A phenylalanine just after a proline, where a loop turns into a helix, is the landmark of this site on a putative bacterial serine hydroxymethyltransferase. Around it lie helices bearing both hydrophobic and acidic side chains.

The target sequence, possibly a single domain, is: MTEVVLFHHSQGLTPGIAAFADELRAAGHTVHTPDLFEGRTFGSVEEGMGYVKEVGFGEITERAVRAAGLLPQDAVYVGFSLGVVPAQKLAQTRAGARGALLFHACIPVSEFGAVWPAHVPVQVHAMEADPFFTEDIDAARALVSECADAEMFLYPGDQHLFADNSLPSYDPDAAKLLTRRAIEFLGAR

The starting binder is this nanobody, numbered sequentially rather than by an antibody scheme: QVQLQESGGGLVQAGGSLRLSCAASGNVFRRYAMGWYRQAPGKEREFVAGISVSGRTDYADSVKGRFTISRDNAKNTVYLQMNSLKPEDTAVYYCAVEFTLGGLRFRFPLYWGQGTQVTVSS

Structure prediction before any mutation:
Amino acid sequence: MTEVVLFHHSQGLTPGIAAFADELRAAGHTVHTPDLFEGRTFGSVEEGMGYVKEVGFGEITERAVRAAGLLPQDAVYVGFSLGVVPAQKLAQTRAGARGALLFHACIPVSEFGAVWPAHVPVQVHAMEADPFFTEDIDAARALVSECADAEMFLYPGDQHLFADNSLPSYDPDAAKLLTRRAIEFLGAR
Amino acid sequence: QVQLQESGGGLVQAGGSLRLSCAASGNVFRRYAMGWYRQAPGKEREFVAGISVSGRTDYADSVKGRFTISRDNAKNTVYLQMNSLKPEDTAVYYCAVEFTLGGLRFRFPLYWGQGTQVTVSS
Repeated sequence: MTEVVLFHHSQGLTPGIAAFADELRAAGHTVHTPDLFEGRTFGSVEEGMGYVKEVGFGEITERAVRAAGLLPQDAVYVGFSLGVVPAQKLAQTRAGARGALLFHACIPVSEFGAVWPAHVPVQVHAMEADPFFTEDIDAARALVSECADAEMFLYPGDQHLFADNSLPSYDPDAAKLLTRRAIEFLGAR
Repeated sequence: QVQLQESGGGLVQAGGSLRLSCAASGNVFRRYAMGWYRQAPGKEREFVAGISVSGRTDYADSVKGRFTISRDNAKNTVYLQMNSLKPEDTAVYYCAVEFTLGGLRFRFPLYWGQGTQVTVSS
């Protein structure tokens, strides 16, 4: 059993994020899903990022950090797209981090510190032709080259948010494989 | 503390050119996208041009083909080459350090320079 803190993407805490969290719970894990958008969901990435701009990117990130501060320190941080930002921040800076799962995005390690913490395993998952991931791949390759416990899984396709089953971008085959790998990763913690 | 210092502004006749520079201090230049914004009197600050860490560029429609953004990582400096200037380009130009998501699709200015005045006379 592993404590998981799961951060949603820019469309909010969607039914698909809730469903993914339930799959991890069914595998025996405790999963926390902080709602960074105070109950709001959006019909597109663009609309959700408009909300982030209105509230302030720093405040959205601080909501995530505050929520995690109320939770056990020995946790795995999981992020979907926008949610990768607080997931990496916490994995890199909060004592006790057990690992990270970074879906559809990867931020340069240097954003939150000089190095990725030793012995904190991490996986990056994205579709190989996802246009939102195009510039992130260099950050992901750098992470894998610098950390022995880092892996990157590239899936065929061009969809962003393919693992959210409530969105048109959902790809059932890629999402099943991502979910299986995520459960295996969490079981090893 | 991040500090950004713009230079190269001034008075120029329509059709002329200027090159703006923005020197960054601190340990942020190579980690972030950089952007140029402008604000005319009585108007909201608007995006002009951006350049990612990897060198991808993006431009507001009103300046495409006339303005070119570039960066020199060795000098921690971002440039804006402005050609074929028009009176409507008159504004205070600001350099910004940006956090971006989805490549350059979503930009979040984190730190701003003091601004440099560009005046284009007819």

All structures and effects on binding here are computed predictions, not measurements.

The binder's CDR3 begins with F99, L101, F106 and F108 against a largely hydrophobic target surface that includes M49 and F57, and with R105 on the landmark, F132. Its CDR1 meets the target's S110 and E111, and its CDR2 meets E135. Each variant is made from the best design so far and compared with it.

Do S to R at position 52, R to I at 105 and F to I at 106 strengthen or weaken the predicted complex? They weaken it. Binder S52 had hydrogen-bonded to the target's E135, R105 to the P131 backbone, and F106 had rested on V45, E46, M49 and F132. The variant has no reliable pose, and the loss cannot be assigned to any one substitution.

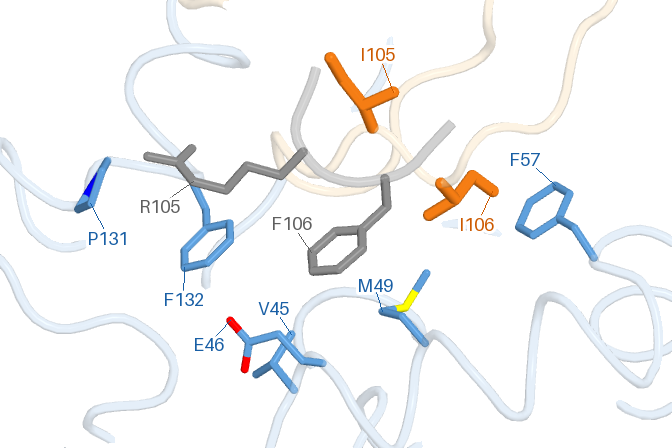
F to I at 106 and R to I at 105 near target V45, M49, P131 and F132, with old side chains gray, new ones orange and target residues blue. Each close-up shows one of several predicted models, with close polar atoms joined by dashes; the description keeps to bonds found in a majority of the models.

Does a variant with S to R at position 54 and F to L at 106 gain or lose predicted affinity? It loses affinity, and its placement is uncertain. Arginine replaces a small hydrogen-bonding partner of the target's E135, while leucine may cover less of V45, M49 and F132 than the ring does. Either could be responsible.

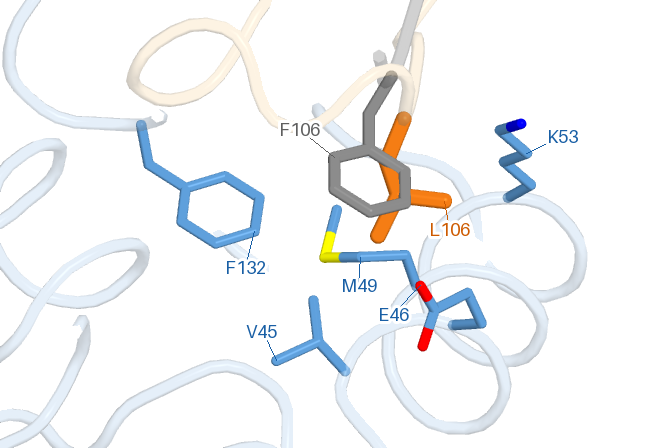
F to L at 106 near target V45, E46, M49 and F132.

For predicted binding, is G to S at position 102 an upgrade or a downgrade? An upgrade. Glycine only grazes the target's F132, whereas serine settles against it, which suggests space worth filling. That apparently outweighs the loss of binder R56's packing on E135 and binder F108's on M49. The serine is carried forward.

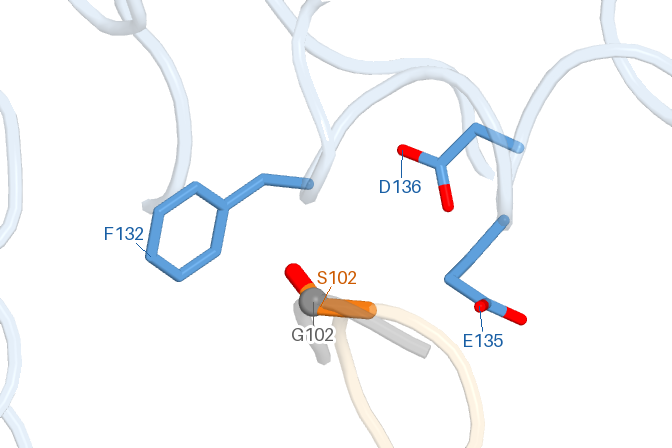
G to S at 102 near target F132, E135 and D136.

True or false: would F to K at position 99 be expected to outbind the best design so far? False, it would underperform badly. The phenylalanine lies against the target's F57, V85, I107 and E111, and with lysine no dependable pose emerges. In this design, the ring's hydrophobic contact seems hard to spare.

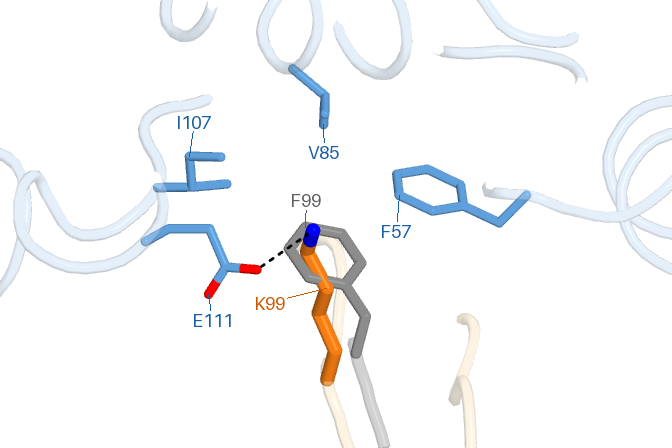
F to K at 99 near target F57, V85, I107 and E111.

Is a variant with Y to K at position 32 and G to R at 103 predicted to be the better binder? No, it is predicted to be far worse. Binder Y32 had leaned on the target's E111, and G103 had brushed E135. Positive charges beside these glutamates look attractive, yet the variant finds no settled position. A long side chain may not fit where glycine was.

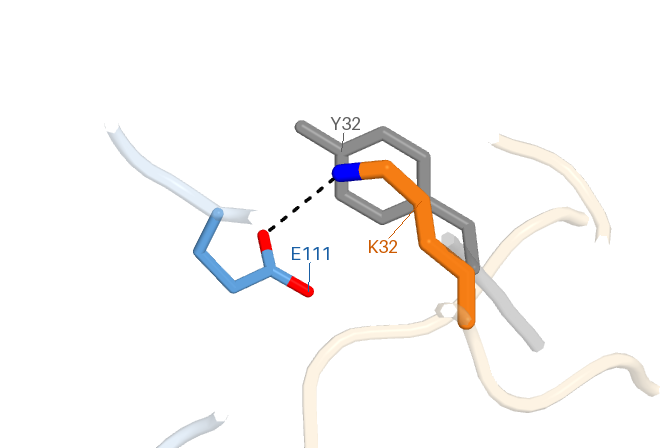
Y to K at 32 near target E111.

Does F to W at position 99 strengthen or weaken the modelled complex? It weakens it greatly, leaving no trustworthy pose. Tryptophan keeps the aromatic character, but its larger ring may not fit among the target's F57, V85 and I107.

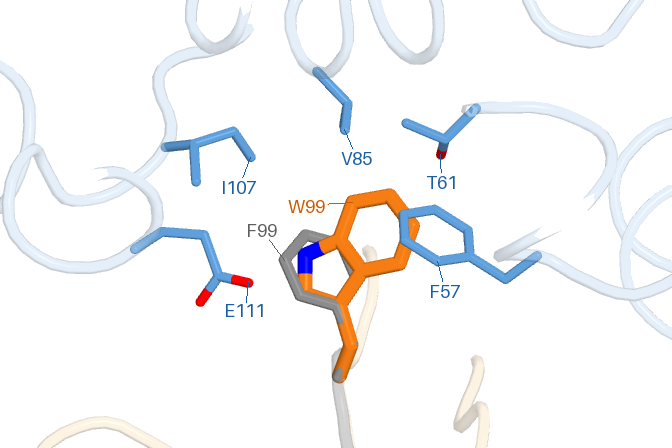
F to W at 99, laid onto the earlier design's pose, near target F57, V85, I107 and E111.

With R to T at position 31 and S to G at 102, does predicted affinity rise or fall? It falls. Binder R31 had hydrogen-bonded to the target's S110 backbone and to E111, while threonine bonds to S110 and rests on E111. Glycine gives up the snug contact with F132, although binder F108 regains M49. Undoing the helpful serine probably explains at least part of the drop.

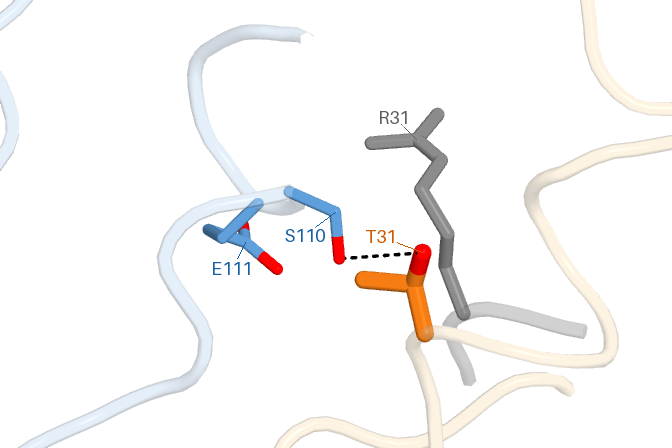
R to T at 31 near target S110 and E111.

Are R to K at position 107 and F to W at 108 a predicted upgrade or downgrade? A large downgrade, with no convincing pose. Binder R107 hardly reaches the target's K53, but F108 sits against V52, K53 and F57. Crowding by tryptophan is the likelier cause, though the two are not tested apart.

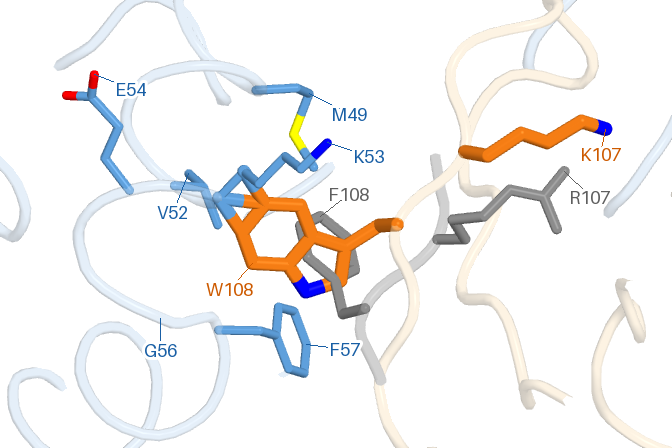
F to W at 108 and R to K at 107 near target M49, V52, K53 and F57.

True or false: would F to V at position 99 with S to M at 102 improve predicted binding? False, the variant would fall far short, and its pose is unresolved. Valine probably cannot span the target surface from F57 to I107 as phenylalanine does. Methionine's effect beside the target's F132 cannot be separated from that.

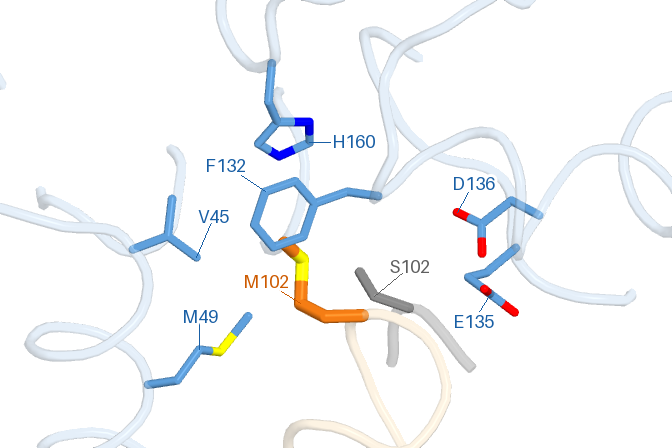
S to M at 102, laid onto the earlier design's pose, near target F132, D136 and H160.

Do F to Y at position 99, L to I at 101 and L to I at 110 make a better predicted binder? No, a far worse one that cannot be placed reliably. Tyrosine brings a hydroxyl toward the target's V85 and I107, and the isoleucines reshape side chains that had rested on M49 and skimmed F57. The swaps look conservative, but together they may spoil a close fit.

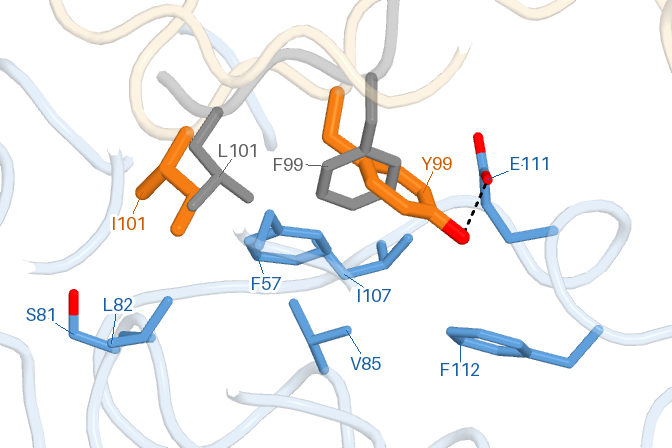
F to Y at 99 and L to I at 101 near target F57, L82, V85, I107 and E111.

Do Y to L at position 32, D to N at 58 and S to F at 102 strengthen or weaken the predicted complex? They strengthen it. Where serine met only the target's F132, phenylalanine also reaches A105, D136 and H160. Meanwhile binder L32 lets go of E111, binder R31 loses its bond to the S110 backbone, and position 58 makes no lasting contact either way. The new ring is the most plausible source of the gain, but it is not tested alone. All three substitutions are kept.

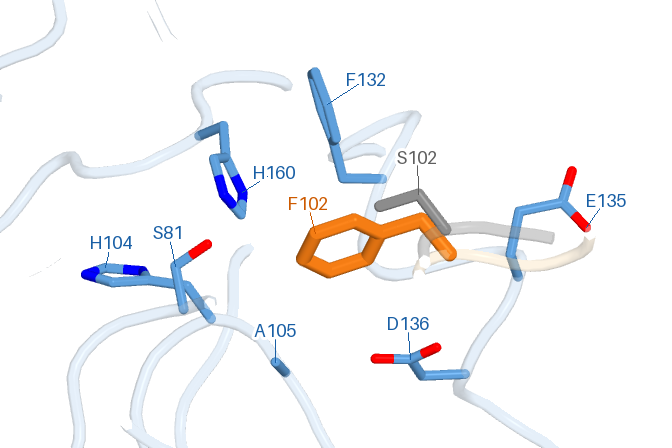
S to F at 102 near target A105, F132, D136 and H160.

Does a variant with R to I at position 31 and F to K at 99 gain or lose predicted affinity? It gains affinity. Binder R31 no longer had a stable contact, and isoleucine now rests on the target's E111. Lysine gives up V85, but stays against F57 and E111 and forms a salt bridge with the glutamate.

The same lysine fared very poorly earlier, so its surroundings evidently matter. Perhaps binder F102 now supplies enough anchoring, or the altered CDR1 leaves E111 free to pair with it. Both substitutions go forward.

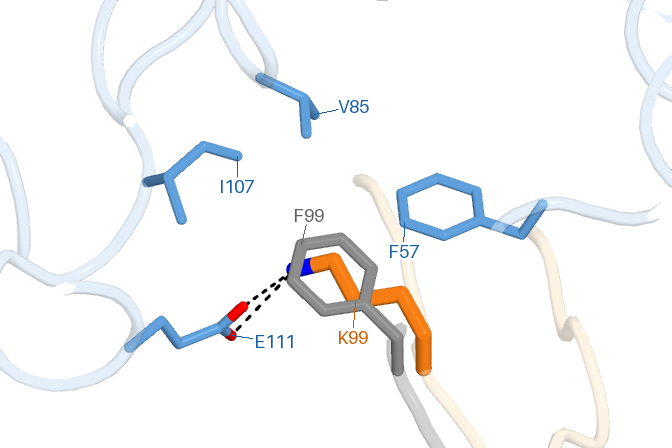
F to K at 99 near target F57, V85, I107 and E111.

For modelled binding, are L to F at position 104 and P to V at 109 an upgrade or a downgrade? An upgrade, and both are retained. Neither position touches the target consistently before or after, so contacts do not explain the gain. A change in the shape of CDR3 is one possibility.

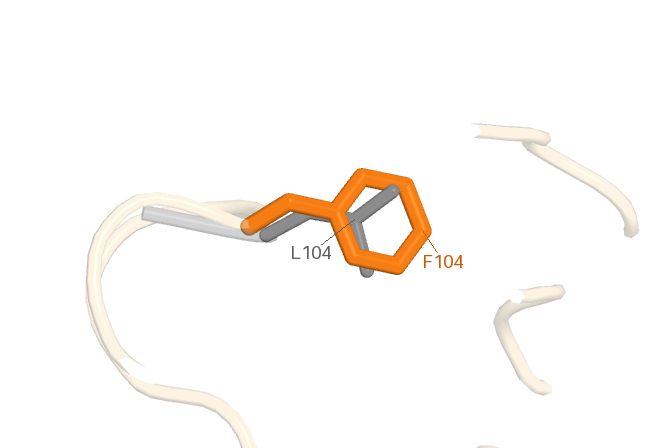
L to F at 104, with no target residue close enough to be drawn.

True or false: would R to W at position 105 be expected to outbind the best design so far? False, it would do far worse, with no credible pose. The arginine lies against the target's F132. Its flexible chain and charged tip may suit that spot in a way that a bulky, rigid ring cannot.

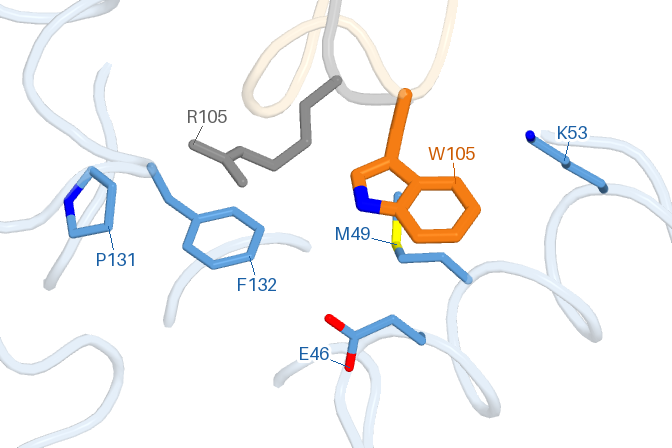
R to W at 105 near target E46, M49, P131 and F132.

Is the variant with R to F at position 105 predicted to be the better binder? No, it is far worse and lacks a secure pose. A smaller ring is no substitute for arginine on the target's F132 either, which suggests that charge or flexibility matters more here than hydrophobicity.

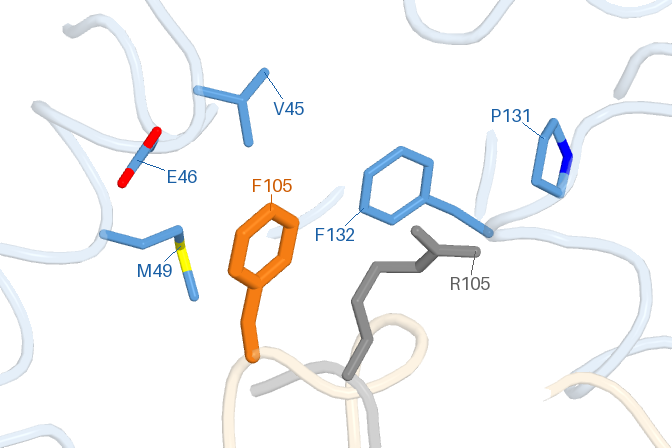
R to F at 105 near target V45, M49, P131 and F132.

Does G to E at position 103 strengthen or weaken the computed complex? It weakens it sharply, and the pose becomes uncertain. The glycine just skims the target's E135, which could repel a glutamate. Since a variant with arginine here also fared badly, the loop may simply need glycine's small size or backbone freedom.

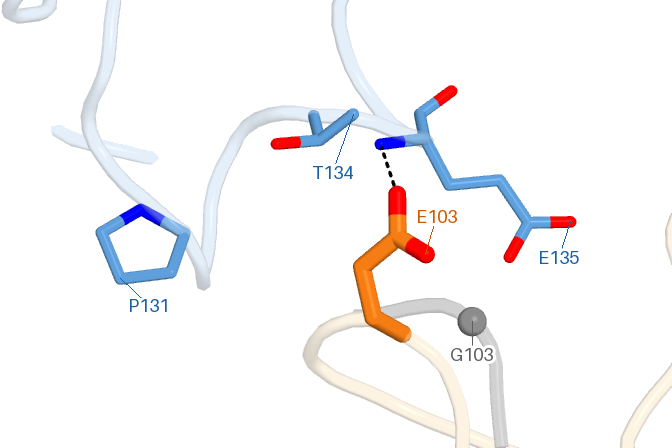
G to E at 103 near target P131, T134 and E135.

With R to Y at position 107 and F to W at 108, does predicted affinity rise or fall? It falls steeply, with no clear pose. Binder R107 has only a glancing contact with the target's K53, whereas F108 nestles against M49, V52, K53 and F57. Tryptophan is common to both poor variants at these positions, which points to crowding without proving it.

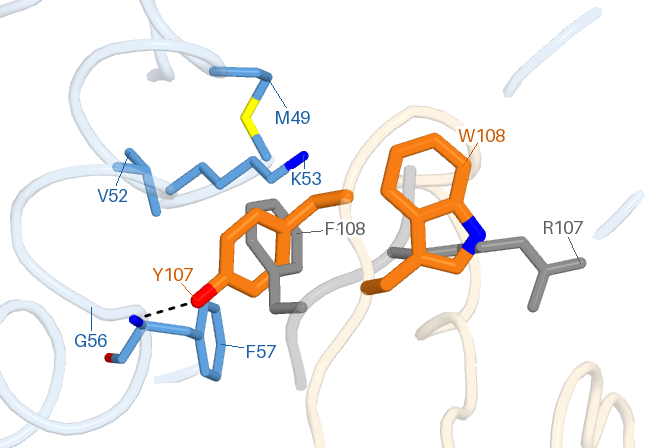
F to W at 108 and R to Y at 107 near target M49, V52, K53 and F57.

The best design overall is the variant that adds F104 and V109, and it also carries I31, L32, N58, K99 and F102. It is predicted to bind far better than the start, with a confidently modelled interface.

Its sequence is: QVQLQESGGGLVQAGGSLRLSCAASGNVFRILAMGWYRQAPGKEREFVAGISVSGRTNYADSVKGRFTISRDNAKNTVYLQMNSLKPEDTAVYYCAVEKTLFGFRFRFVLYWGQGTQVTVSS

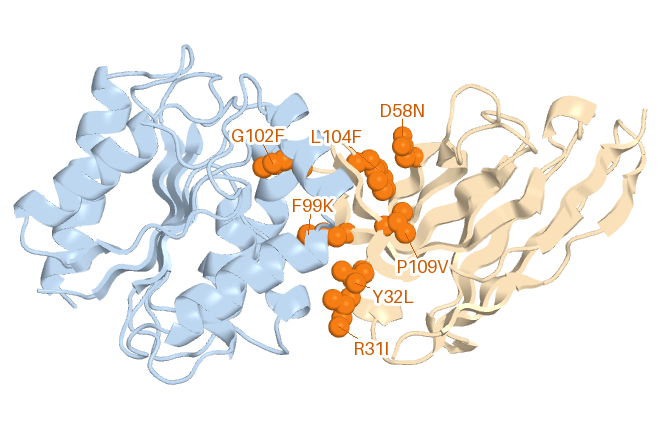
The whole final complex, with the target pale blue, the binder pale orange and side chains that differ from the start as orange spheres.

Against this target, the predictions favor a CDR3 that covers the hydrophobic surface with well-fitted side chains. Phenylalanine at binder position 102 lies against the target's S81, A105, F132, D136 and H160. Phenylalanines at 106 and 108 cover the stretch from V45 to F57, helped by leucines at 101 on M49 and at 110 on F57. Arginine is preferred at 105, against F132.

The target's acidic residues suit well-placed positive partners: binder R56 for E135, and K99 for E111, with I31 and L32 packed on that same glutamate. Lysine at 99 is favored only alongside the other changes, and in the earlier setting phenylalanine does best.

The predictions argue against tryptophan at binder position 99, aromatic rings at 105 and glutamate in place of G103. Less firmly, since these came only with other substitutions, they also discourage arginine at 103, tryptophan at 108 and smaller aliphatic side chains at 106.